Student: An aspartate stands out in one loop of our target, an SH3b domain-containing protein from Cyanophyceae.

The target's sequence is: MTLDKLRSAFLLSTFALAALASLGTPVFARGISTLKAADPNTRINVRTQPTIKSSAPQYGLPGDKVEVIKCVQDKDTKNSDLNWCEVKFVKSKAVGWIRSDFIIFADGGE

The starting nanobody is: QVQLQESGGGLVQAGGSLRLSCAASGSISSSAQMGWYRQAPGKQREFVAISGRGFIYYAGSVKGRFTISRDNAKNTVYLQMNSLEPEDTAVYYCNVLKGVRRYWGQGTQVTVSA

Tutor: That aspartate is the target's D81, with each chain numbered sequentially rather than by an antibody scheme. The structures and binding outcomes here are computer predictions, not measurements. The starting nanobody has no reliably modelled position on the target.

Student: What happens with F55Y in its CDR2 and V100L in its CDR3?

Tutor: That candidate ranks worse, so the start remains the incumbent. The substitutions add a hydroxyl and lengthen a hydrophobic side chain, but neither design docks convincingly enough for contacts to explain the result.

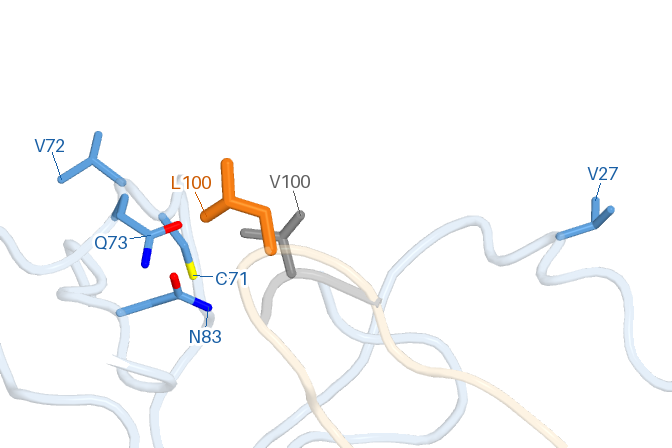
V100L is shown near target V27, C71, V72, Q73 and N83, with the old side chain gray, the new one orange and target residues blue. The close-ups each come from a single predicted structure, whose polar contacts are dashed; the text goes by what most predictions agree on, which may be fewer bonds.

Student: And F55D with V100L?

Tutor: Predicted binding is improved, and both carry forward. A defined complex appears: binder L100 rests against target V27, C71, V72 and N83, with a hydrogen bond between its backbone and V27's. Binder D55 only grazes target D101. Since the previous candidate also has L100, aspartate is preferred over tyrosine at 55, though that faint contact doesn't explain why.

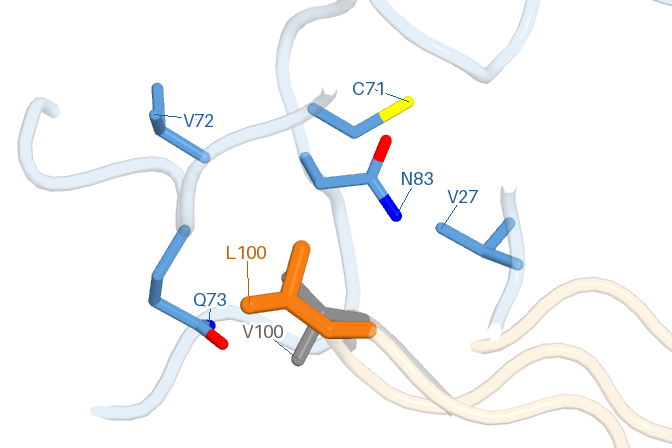
V100L is shown with target V27, C71, V72, Q73 and N83.

Student: How about Y57R in CDR2 with L100I?

Tutor: The pair ranks far worse, and the placement becomes uncertain. The incumbent's Y57 lies against target K36, A37 and I104. Arginine may be unwelcome beside that lysine, or isoleucine's branching may fit poorly at 100, but neither substitution is isolated.

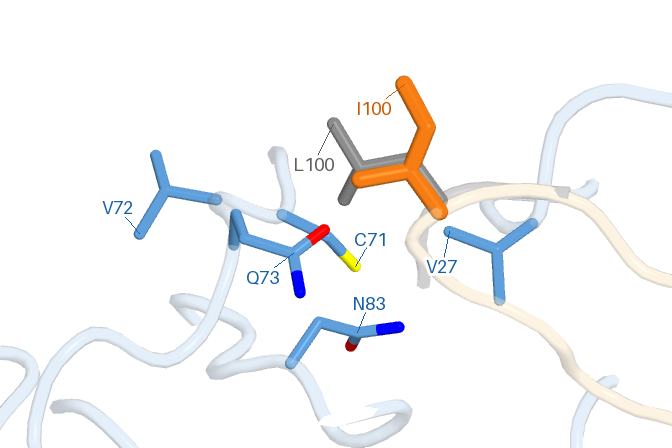
L100I is overlaid on the earlier pose, beside target V27, C71, V72, Q73 and N83.

Student: What do S29Y in CDR1 and G99Y in CDR3 do?

Tutor: Predicted binding is essentially unchanged, and the incumbent stays. Binder Y29 trades serine's side-chain hydrogen bond to target D81 for one to N79, and lies along N79, S80 and D81. Binder Y99 keeps glycine's backbone bonds to target D81 and N83 while leaning on Q73 and D81. The added contact brings no net gain.

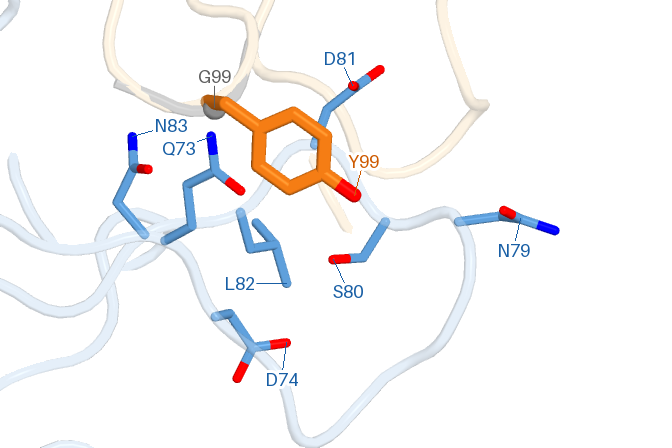
G99Y is shown with target Q73, S80, D81 and N83.

Student: What about Y57D alone?

Tutor: The modelled interaction gets much weaker, with no dependable docking. Aspartate might seem a partner for target K36, but the aromatic ring's coverage of K36, A37 and I104 probably matters more.

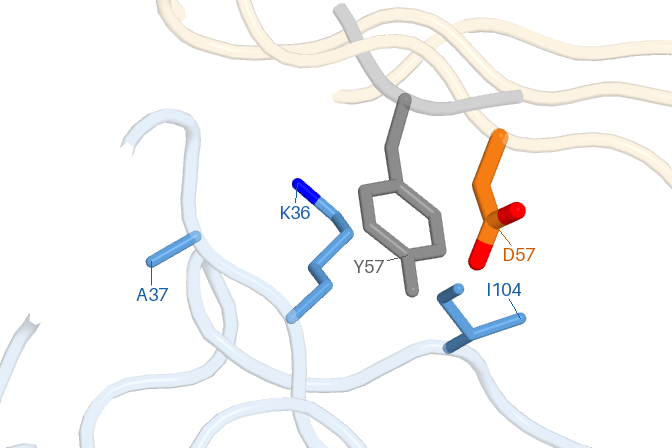
Y57D is shown with target K36, A37 and I104.

Student: And Q33K in CDR1 together with D55Q?

Tutor: That ranks far worse and loses the defined arrangement. The incumbent's Q33 hydrogen-bonds to the backbone of target S100 and touches D101. Lysine could disrupt that bond, and both substitutions make the binder more positive near target K36, but their effects can't be separated.

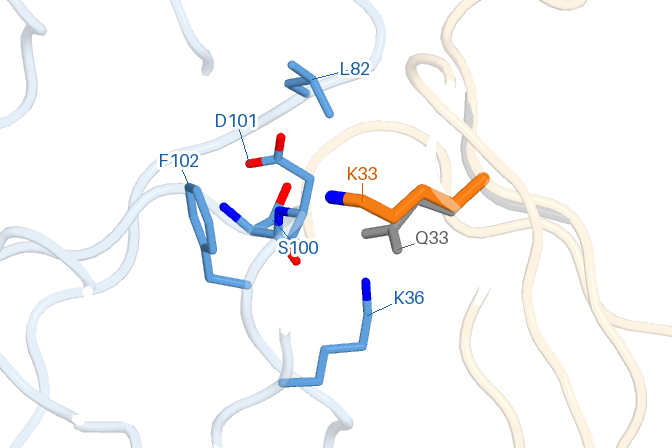
Q33K is overlaid on the earlier pose, near target K36, S100 and D101.

Student: How does G99L fare?

Tutor: It is predicted to bind more weakly, and its position is unresolved. Binder G99 bonds through its backbone to target D81 and N83, and leucine may disturb that close approach. Bulk alone is an incomplete explanation, since tyrosine is tolerated there alongside S29Y.

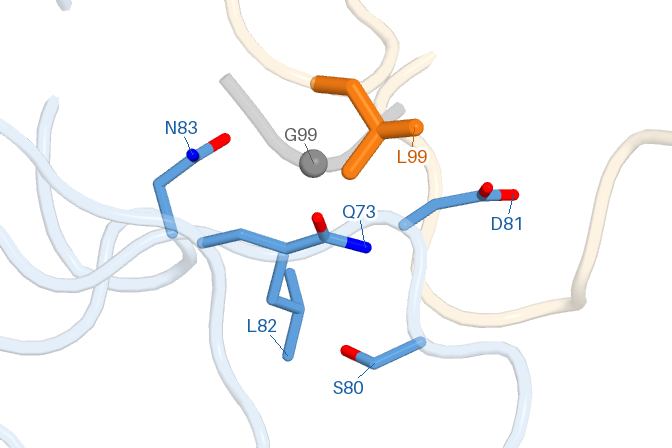
G99L is shown with target Q73, D81 and N83.

Student: What about R102A in CDR3?

Tutor: The modelled interface improves, making this the incumbent. Arginine's backbone bond to target T25 and its contacts with V27 and G108 give way to alanine nestling against G109 and E110. Binder Y37 also gains a hydrogen bond to the target's F105 backbone, and binder L100 reaches target Q73. A small side chain plausibly lets the target's C-terminal tail settle closer.

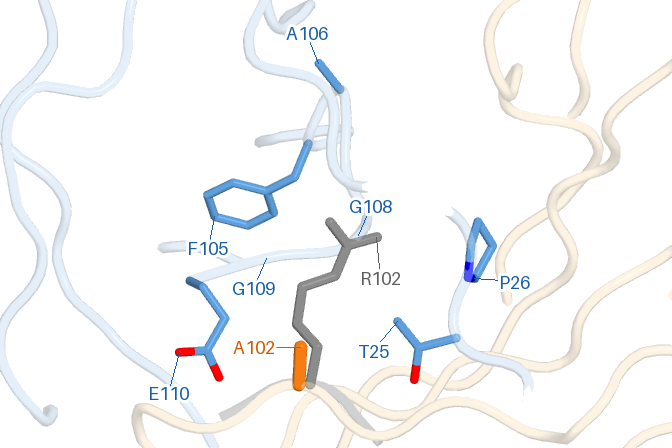
R102A is shown with target T25, F105, G108, G109 and E110.

Student: And N95D, also in CDR3?

Tutor: Predicted binding is sharply reduced, leaving no trustworthy complex. Binder N95 sits against target G108 and hydrogen-bonds to its backbone. Aspartate has a similar shape but lacks the amide's hydrogen-bond donor and brings negative charge toward an acidic tail; either could account for the loss.

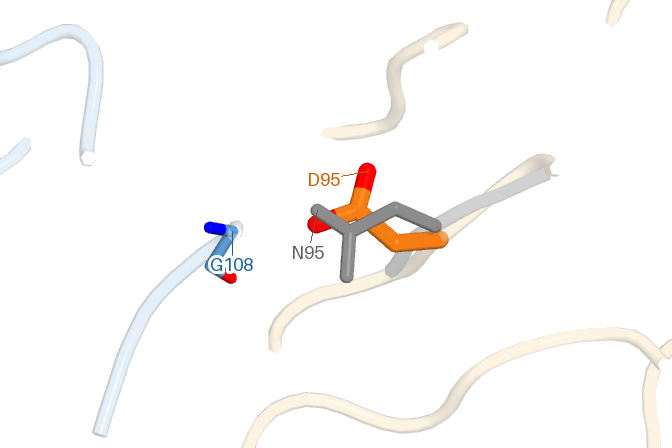
N95D is overlaid on the earlier pose, beside target G108.

Student: What does A102V do?

Tutor: It ranks worse. Valine still meets target G109 but loses E110. Elsewhere, binder Q33 loses its contacts with target S100 and D101, although binder R53 picks up target L82. Even a modest increase over alanine seems to unsettle the fit.

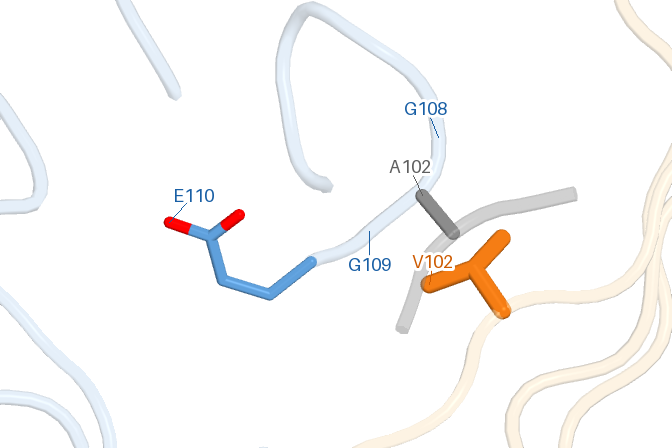
A102V is shown with target G108, G109 and E110.

Student: And L100V, which restores the starting residue?

Tutor: This candidate is predicted to bind more tightly and becomes the incumbent. Valine keeps target V72, Q73 and N83 while giving up C71. Binder D55 now meets target A38, and binder Q33 no longer touches target D101. The shorter side chain may seat the loop better, so leucine's presence in an earlier successful pair was no proof of its value.

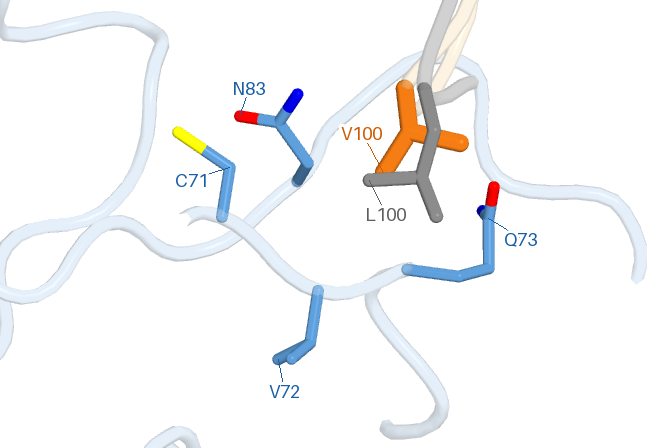
L100V is shown with target C71, V72, Q73 and N83.

Student: What about I28M in CDR1?

Tutor: It ranks better and is kept. Both isoleucine and methionine only brush target D81, so the contacts don't explain the gain.

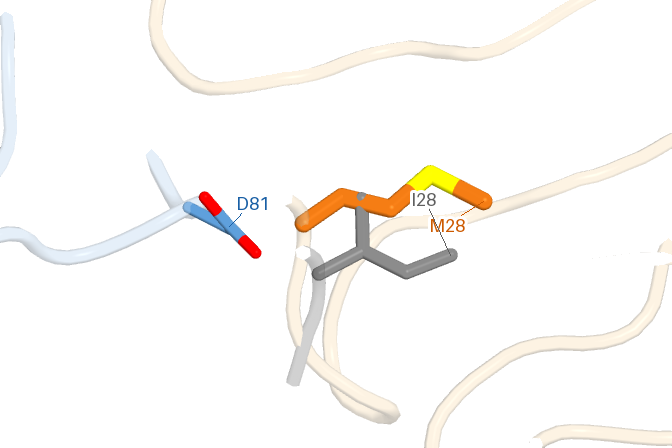
I28M is shown with target D81.

Student: How does G99M compare?

Tutor: The modelled interface deteriorates greatly. Methionine touches target Q73, but position 99 loses its backbone bonds to target D81 and N83. Binder V100 picks up a backbone bond to N83, apparently too little to compensate.

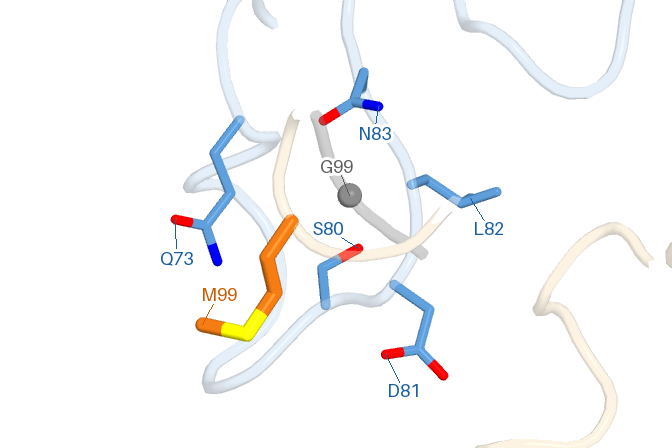
G99M is shown with target Q73, D81 and N83.

Student: And I50D in CDR2?

Tutor: It ranks far worse. Where isoleucine lies against target K36, aspartate forms a salt bridge, but the binder shifts. Its Q33 loses a hydrogen bond to K36, its D55 loses the salt bridge it has by now with that lysine, and its L97 leaves target G109. New contacts with target S22, L23 and L82 don't make up the difference. The added charge seems to compete for a lysine that already has partners.

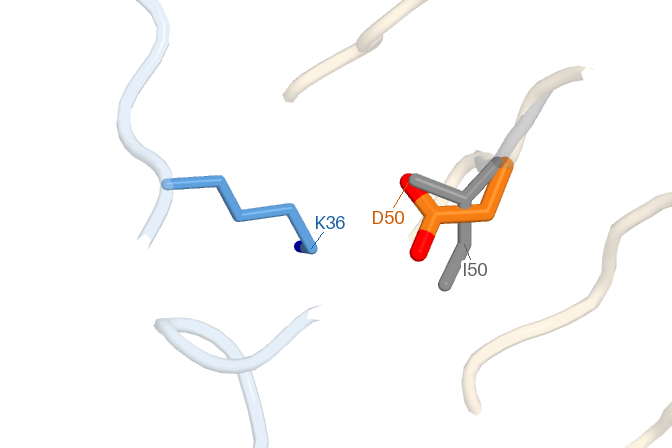
I50D is shown beside target K36, with the old binder overlaid on the new pose.

Student: What happens with L97F in CDR3?

Tutor: Predicted binding is much reduced. Leucine fits against target F105 and G109, whereas phenylalanine keeps F105 but exchanges G109 for V27 and G108. The larger, flat ring may be a poor match for the tail's shape.

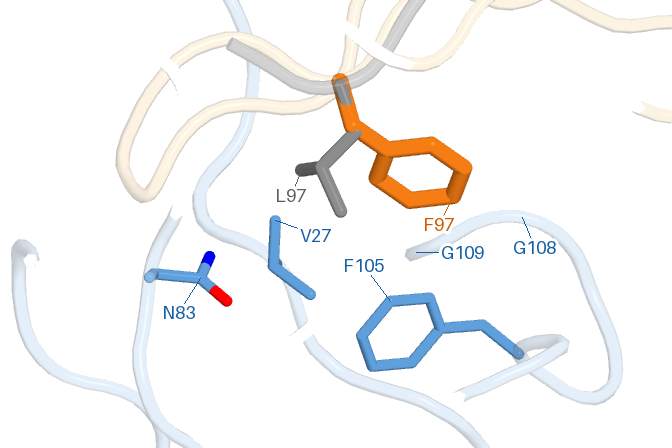
L97F is shown with target V27, F105, G108 and G109.

Student: And Y57A?

Tutor: The modelled interaction becomes far weaker, with no clear binding arrangement. Alanine removes the ring that covers target K36 and I104 without adding charge, which suggests that losing tyrosine also hurts the arginine and aspartate candidates.

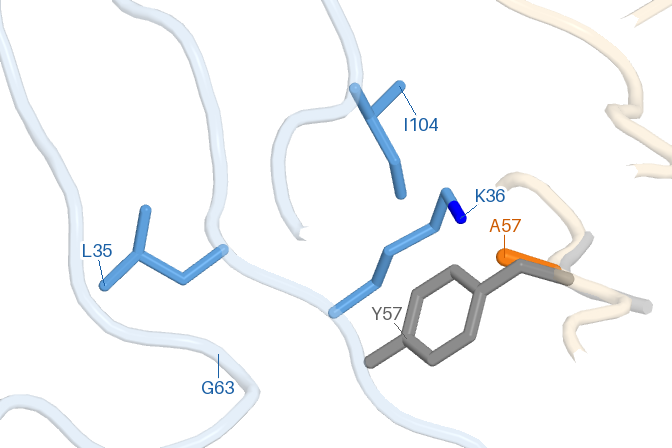
Y57A is overlaid on the earlier pose, near target L35, K36, G63 and I104.

Student: Which design is best overall?

Tutor: The one carrying I28M, F55D and R102A. It ranks far better than the start, with moderate confidence in its predicted interface.

Its sequence is: QVQLQESGGGLVQAGGSLRLSCAASGSMSSSAQMGWYRQAPGKQREFVAISGRGDIYYAGSVKGRFTISRDNAKNTVYLQMNSLEPEDTAVYYCNVLKGVRAYWGQGTQVTVSA

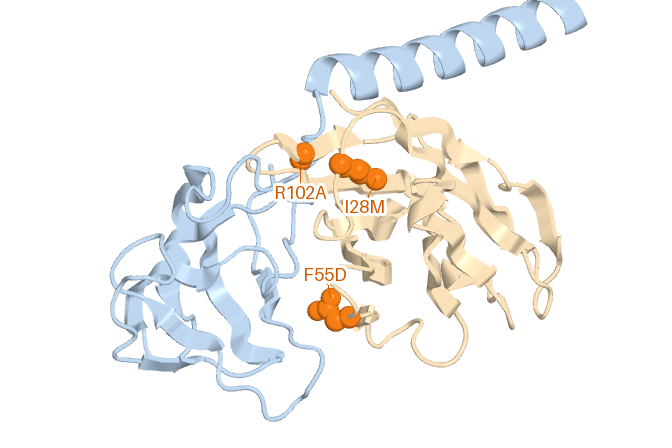
The final complex is shown with the target pale blue, the binder pale orange and side chains that differ from the start as orange spheres.

Student: So what does this target want from a binder?

Tutor: Around target K36, the predictions favor hydrophobic I50, aromatic Y57, hydrogen-bonding Q33 and an acid at 55. At target D81 and N83, they favor backbone hydrogen bonds from G99, with a compact valine at 100. Along the target's tail, from F105 to E110, they favor a neutral amide at 95, leucine at 97 and a small alanine at 102, with framework Y37 and W104 adding contacts. Methionine is preferred at 28, for unclear reasons.

They argue against removing the ring at 57, placing an acid at 50 or 95, enlarging 97 or 102, and putting leucine or methionine at 99. A new contact, even a salt bridge, can be a poor trade when it displaces existing ones.